Researcher: A tryptophan among phenylalanines marks this site on MraZ, a bacterial transcriptional regulator. The target sequence is MFLGEVRHVLDEKGRIVIPSRFRPALKDGLCITRGFDNALFIFPMEEWIKIDAKLRTSRMADKELRKFMRFWYSGAVQDGLDSQGRLLIPRNLREYAMIDREIVIIGVSNRLEIWSAELWDKYSGDSKEFYRTLGEALNDIDI

The starting design, a 64-residue minibinder, is MLEKLKKILKLLKEKLEYVKKEKDKKEKDDDGDEEEIEKLEYKIYELAFRIIMVEMEIDEEEKQ

A model of the two together, with the target as the first chain:
């Protein structure tokens, strides 16, 4: 199970260091693909195989499912961590995710997500503003 | 648990069908709103993924 948030930077070759607490789940391989909200998804190979099996048993005649499968698989790369726990993010995936240098890696239960730090800060900032505004409303009630 | 997951799945499938119908309407009317059609297509992708994730959770619960 993947939990938490960590900030990193890409190295000059487009690699990121995966936090050591996440590495055991990735030791037997991983898949990285396009996610939603211009994030990248990383699945342990075992989890990827389950997703693949479920997608392949879905209705193949559904036009929209076929379009989704093309989106999903054409962006997918099977890879592994190097001896230093690093993962290469292919250039096309970095472009999809709008990644310059700074990233955020988050745990989302069965996967990791890689975000541009800028996009993640916008996403997180909107969430913090919502909770701050709610907190202020609750304090006013106490008065 | 399993009942809650099945209710979520039903709602996701209903939403998926709604968005597919909206996309079909936009494609048949005029060709001038390709950006809106693309946004609906990505929403369909997200819903399809969410359905798959929920179905996998249901499968795990049914093993118990």
């Amino acid at each position: 199970m993947f939990l938490g948030e960590v900030r990193h930077v890409l190295d000059e070759k487009g690699r990121i260091v995966i936090p050591s607490r996440f590495r055991p789940a990735l030791k037997d391989g991983l898949c990285i693909t396009r996610g939603f909200d211009n994030a990248l998804f990383i699945f342990p190979m075992e989890e990827w195989i389950k997703i693949d099996a479920k997608l392949r048993t879905s209705r193949m005649a559904d036009k929209e499912l076929r379009k989704f499968m093309r989106f999903w698989y054409s962006g997918a790369v099977q890879d592994g961590l190097d001896s230093q726990g690093r993962l290469l993010i292919p250039r096309n995936l970095r472009e999809y995710a709008m990644i310059d240098r700074e990233i955020v890696i988050i745990g989302v239960s069965n996967r990791l997500e890689i975000w541009s730090a800028e996009l993640w800060d916008k996403y997180s900032g909107d969430s913090k503003e919502f909770y701050r505004t709610l907190g202020e409303a609750l304090n006013d009630i106490d008065i | 648990m399993l009942e809650k997951l099945k209710k979520i799945l039903k709602l996701l499938k209903e939403k998926l069908e709604y968005v597919k119908k909206e996309k079909d309407k936009k494609e048949k009317d005029d060709d001038g709103d390709e950006e809106e059609i693309e946004k609906l297509e990505y929403k369909i992708y997200e819903l399809a993924f969410r359905i798959i994730m929920v179905e996998m959770e249901i499968d795990e619960e049914e093993k118990q």

Modeller: All structures and changes in binding here are predicted, not measured. The binder's second helix lies across the target's F36, F68, F71 and W72, while its first helix meets the target's D62 and E64.

Researcher: The first trial is binder Y45→F. The tyrosine rests on target K67, F68 and F71. Is the predicted effect on affinity positive, negative or null?

Modeller: Essentially null, so the starting design remains the current lead. Phenylalanine keeps the same partners, suggesting that the hydroxyl adds little.

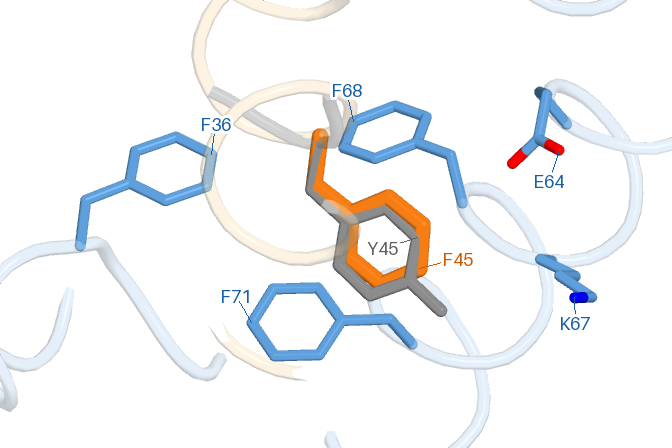
Y45→F beside target K67, F68 and F71, with the old side chain gray, the new one orange and target residues blue. Each close-up shows one of several predicted models, with close polar atoms joined by dashes; the text counts only contacts that most of the models share.

Researcher: Next is Y42→E/Y45→R/E60→D. Both tyrosines touch target F71, and E60 grazes target K50. Does this enhance predicted binding?

Modeller: No, it reduces it. E42 and D60 find no steady partner, and R45 keeps only F71. Charged groups probably cover this aromatic surface poorly.

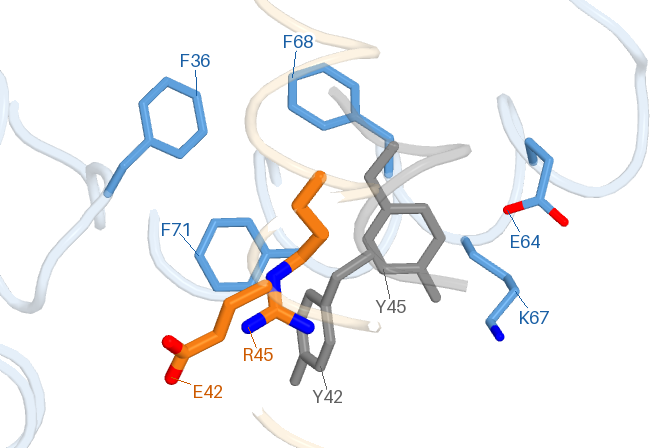
Y42→E and Y45→R near target K67, F68 and F71.

Researcher: Binder E46 lies against target F36, near the like-charged D37. True or false: E46→P would outperform the current lead.

Modeller: False, it is predicted to underperform. Proline still touches F36, but binder Y42 loses target F71. Lacking a backbone amide hydrogen, proline may distort the helix.

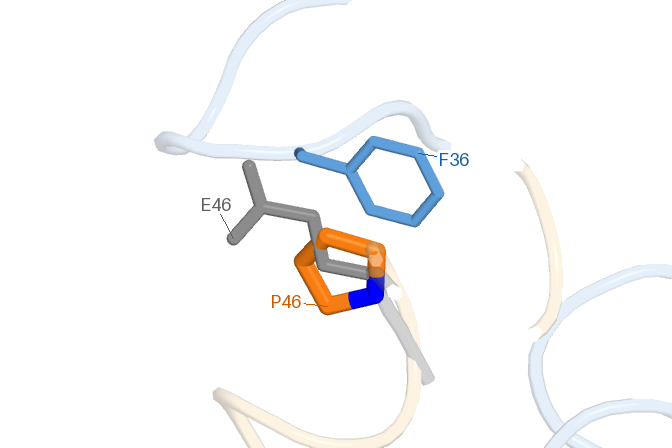
E46→P beside target F36.

Researcher: Binder L16, in the first helix, has no steady target contact. What is the predicted effect of L16→F?

Modeller: Positive, and this becomes the current lead. The ring reaches target M60 and D62, probably bridging a gap that leucine leaves open.

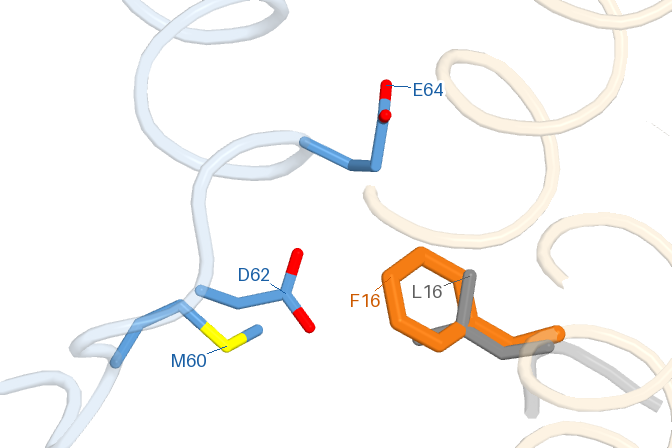
L16→F near target M60, D62 and E64.

Researcher: Consider Y45→V/E46→I/M56→Q. Y45 covers target K67, F68 and F71, E46 meets F36, and M56 meets K50, I51 and K54. Is binding enhanced?

Modeller: No, predicted binding falls sharply, and the binder has no reliable placement. Losing the ring at 45 may contribute, but the changes cannot be separated.

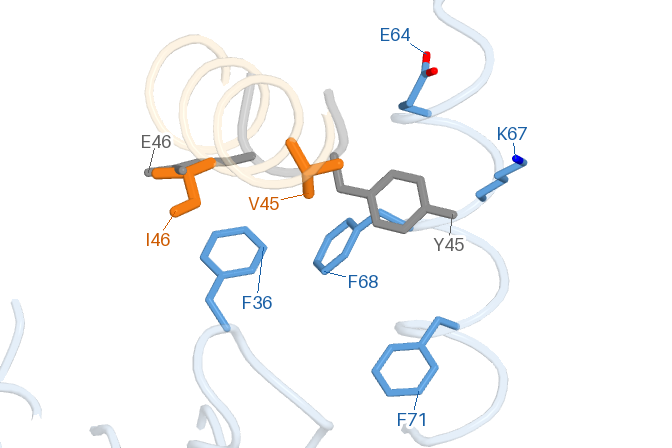
Y45→V and E46→I near target F36, F68 and F71.

Researcher: Binder A48 faces target F68. True or false: A48→D would beat the current lead.

Modeller: False, it is expected to bind less well. Aspartate still meets F68, while binder F16 and K20 lose packing against target D62. Burying a carboxylate beside a phenyl ring is probably costly.

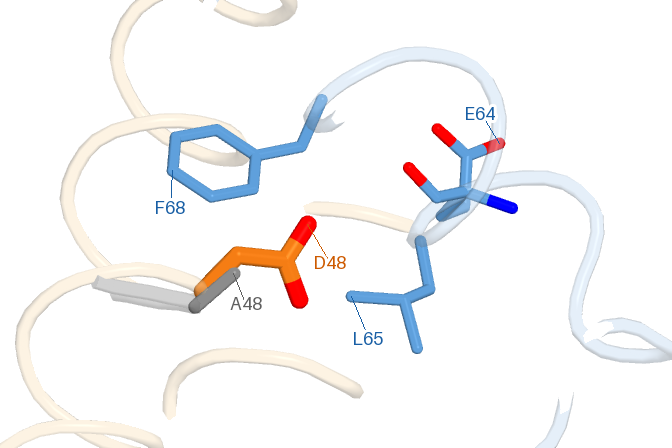
A48→D beside target E64, L65 and F68.

Researcher: Binder K23 forms a salt bridge with target E64 and sits near K67. Which way does K23→Y move affinity?

Modeller: Down, in the prediction. Tyrosine only brushes K67, and giving up the charge pair is a plausible cause.

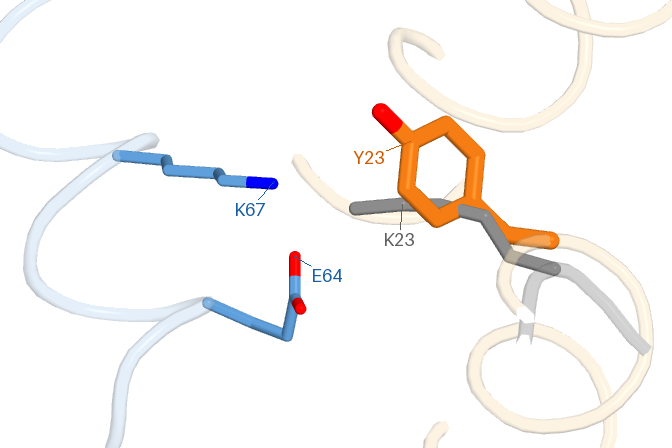
K23→Y near target E64 and K67.

Researcher: Y45→F returns, now alongside binder F16, with the tyrosine still on target K67, F68 and F71. Does it enhance binding?

Modeller: No, predicted binding is about unaltered, and Y45 stays. Phenylalanine also reaches target F36, to no evident benefit. Either ring seems adequate.

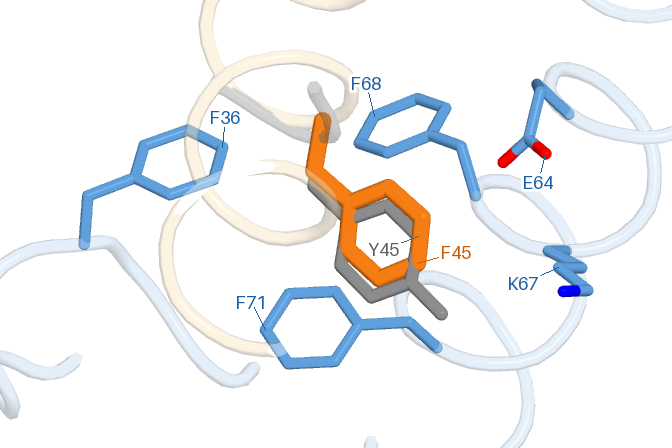
Y45→F among target F36, K67, F68 and F71.

Researcher: Now E46→M/F49→D/I52→Y. E46 touches target F36, F49 nestles among F36, F41, F43, F68, W72 and R111, and I52 meets K54 and L55. True or false: this would outperform the current lead.

Modeller: False, it is predicted to fall far short, without a credible bound arrangement. Aspartate in that aromatic pocket is the likeliest culprit, though tyrosine could also crowd position 52.

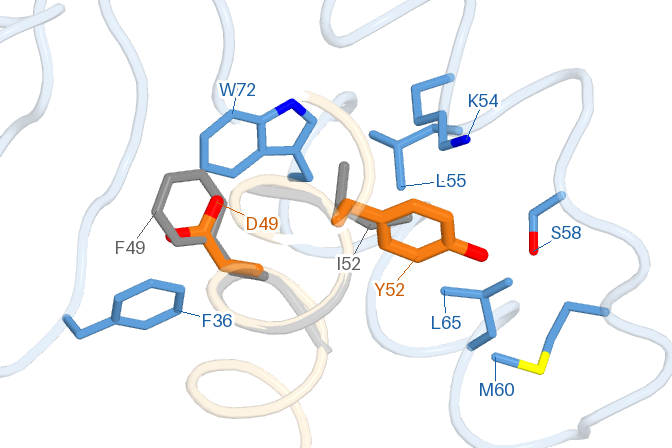
F49→D and I52→Y, overlaid on the earlier design's pose, near target F36, L55 and W72.

Researcher: In I44→L/F49→K/M53→E, the old residues touch target E64, the aromatic pocket and I51, respectively. Is the predicted effect positive, negative or null?

Modeller: Strongly negative, and the docking is uncertain. The pocket may tolerate positive charge no better than negative, although glutamate facing I51 could also hurt.

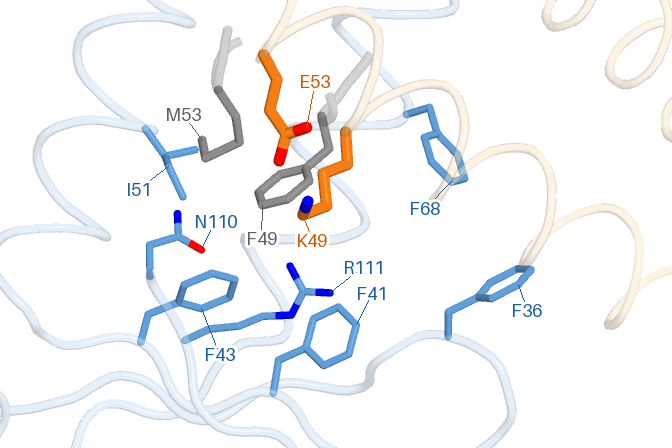
F49→K and M53→E near target F36, F43, I51 and F68.

Researcher: Take F16→Y/Y45→N/E60→I. F16 touches target M60 and D62, Y45 spans K67, F68 and F71, and E60 grazes K50. Does predicted binding improve?

Modeller: No, it drops steeply, and the binder shifts. Y16 hydrogen-bonds to target D62, N45 retains only F68, and I60 has no steady partner. The new bond apparently cannot repay the lost nonpolar packing.

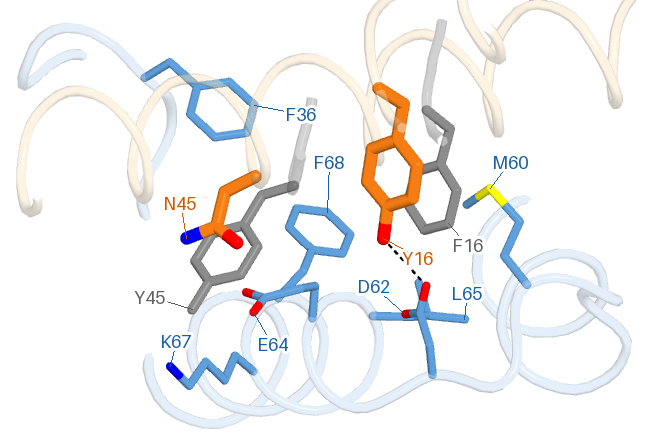
F16→Y and Y45→N near target M60, D62 and F68.

Researcher: Binder K20 and K23 pair with target D62 and E64, and E46 meets F36. True or false: K20→Y/K23→H/E46→M would come out ahead.

Modeller: False, it is predicted to trail badly. The binder moves, with Y20 on target A61 and E64, H23 skimming E64 and K67, and M46 still on F36. Removing both lysines probably loosens the hold on this acidic patch.

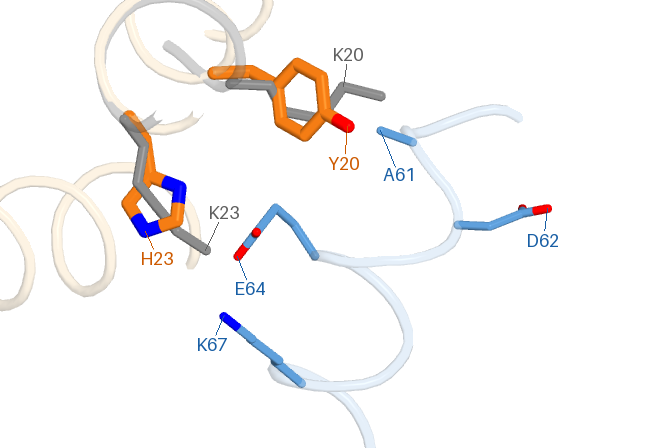
K20→Y and K23→H near target A61, D62, E64 and K67.

Researcher: What about K20→H/E41→Y/Y45→Q? K20 pairs with target D62, E41 pairs with K67, and Y45 covers F68 and F71. What is the predicted effect?

Modeller: Heavily negative, with no dependable model of the complex. Salt bridges and an aromatic ring go together, so the blame is unclear.

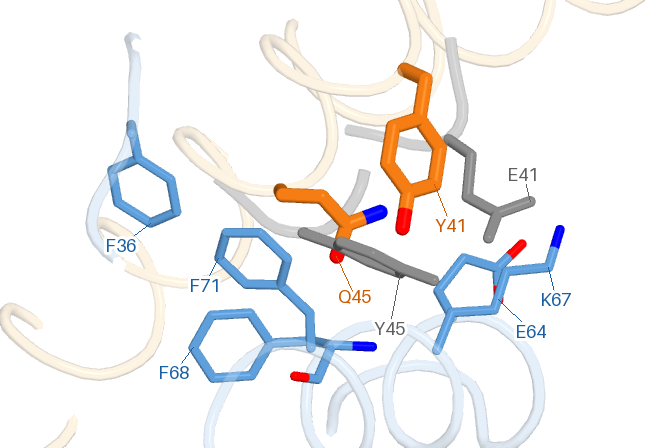
E41→Y and Y45→Q near target K67, F68 and F71.

Researcher: K20→N/E41→Y/M56→Y replaces those same salt-bridging residues, plus the methionine on target K50, I51 and K54. Does it enhance binding?

Modeller: No, predicted binding is roughly unchanged, and the current lead stands. N20 and Y41 hardly engage, but the binder shifts, placing Y56 on target K54 and T57, Y42 on Y96 and A48 on M60. That packing may offset the lost salt bridges.

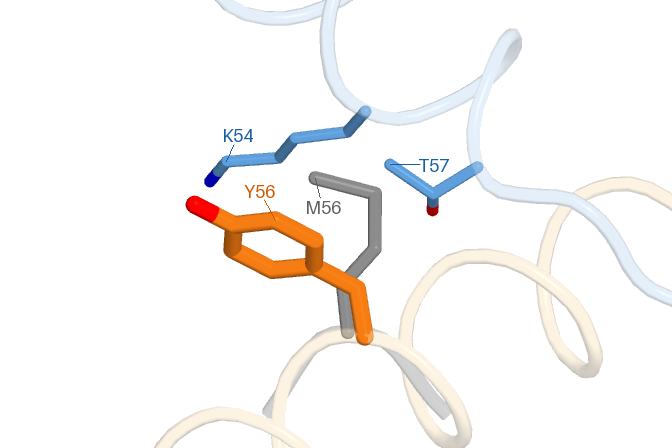
M56→Y near target K54 and T57, with the old binder overlaid on the new pose.

Researcher: Y45→L/F49→L/M56→Y alters the ring on target F71, the ring in the pocket and the methionine on I51. True or false: it would outperform the current lead.

Modeller: False, it is expected to do much worse. Y56 gains a hydrogen bond to target E47, but L45 misses F71, and L49 loses F41, F43 and R111. Leucine is nonpolar but probably too small for these spots.

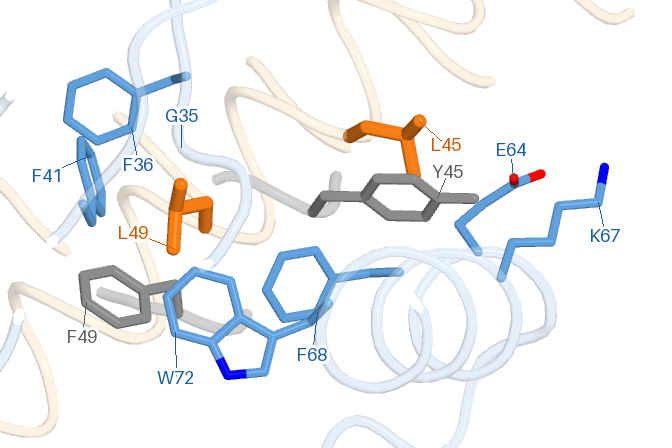
Y45→L and F49→L near target F36, F41, F68 and W72.

Researcher: Binder I52 sits against target K54 and L55. How does I52→R affect predicted affinity?

Modeller: Very negatively, leaving no convincing placement. Arginine likely brings unwelcome length and charge between a leucine and a lysine.

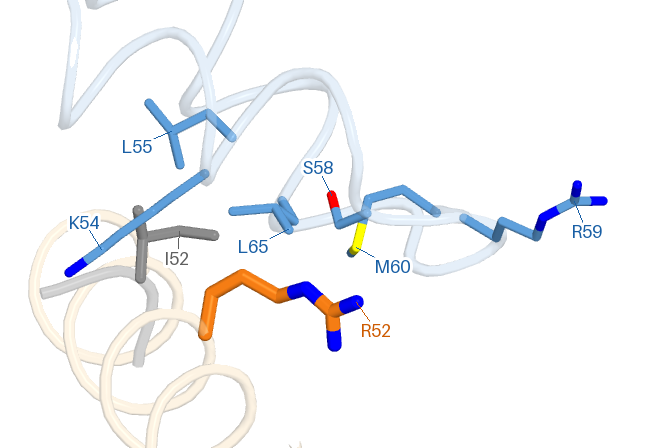
I52→R near target K54, L55 and M60.

Researcher: Next comes I44→V/A48→I/M56→I. I44 touches target E64, A48 touches F68, and M56 touches K50, I51 and K54. Is binding enhanced?

Modeller: Yes, greatly in the prediction, making this the current lead. V44 and I56 keep the same partners, while I48 reaches target M60, E64, L65 and F68. Binder E60 also pairs with target K50. Filling the space around 48 is a plausible explanation, though no variant isolates it.

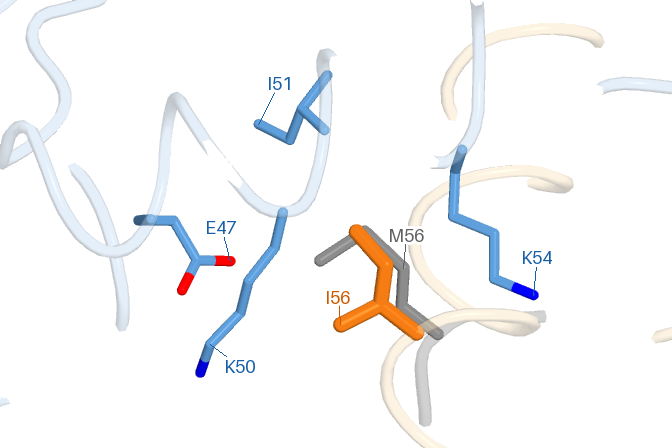
M56→I beside target K50, I51 and K54.

Researcher: Binder K28 has no steady contact, E41 pairs with target K67, and Y42 rests on F71. True or false: K28→N/E41→Q/Y42→M would beat the current lead.

Modeller: True, it is predicted to, and it takes over. Q41 hydrogen-bonds to target E64, M42 keeps F71, and N28 stays clear. A neutral amide may suit the acidic neighbor, but the credit cannot be divided.

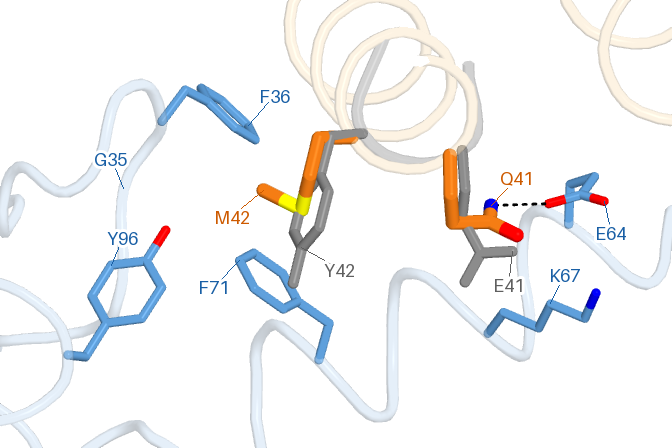
E41→Q and Y42→M near target E64, K67 and F71.

Researcher: In F16→T/E46→Q/E60→N, F16 leans on target M60 and E64, E46 touches F36, and E60 pairs with K50. Is the predicted effect positive, negative or null?

Modeller: Negative. Q46 keeps F36, but T16 and N60 lose steady contact. The missing ring and salt bridge probably explain it.

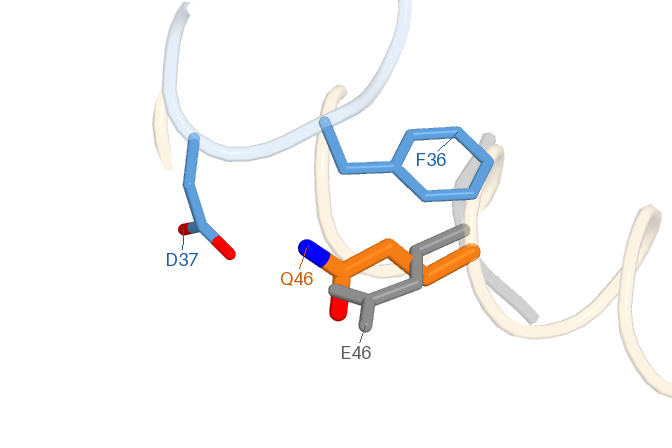
E46→Q beside target F36 and D37.

Researcher: Which design is best overall?

Modeller: The one carrying L16→F/K28→N/E41→Q/Y42→M/I44→V/A48→I/M56→I, predicted to bind far better than the start, with a confidently modelled interface. Its sequence is MLEKLKKILKLLKEKFEYVKKEKDKKENDDDGDEEEIEKLQMKVYELIFRIIMVEIEIDEEEKQ

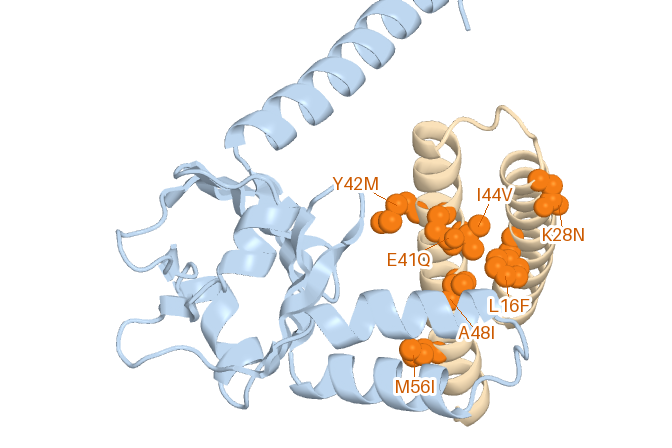
The final complex, with the target pale blue, the binder pale orange and side chains that differ from the start as orange spheres.

Researcher: What does this target want from a binder?

Modeller: The predictions favor a nonpolar face on the second helix. That means phenylalanine at binder 49 in the pocket lined by target F36 and W72, tyrosine or phenylalanine at 45 over F68 and F71, and isoleucine at 52 against L55. Phenylalanine at 16 adds a hold on target M60. Isoleucines at 48 and 56, valine at 44, methionine at 42 and glutamine at 41 are favored too, though only in combination.

At the rim, the best design pairs binder K20 and K23 with target D62 and E64, and binder D59 and E60 with target K54 and K50. The predictions argue against charge at 48 or 52, proline at 46 and tyrosine at 23. On the evidence of combined changes, they also disfavor giving up the rings at 45 and 49.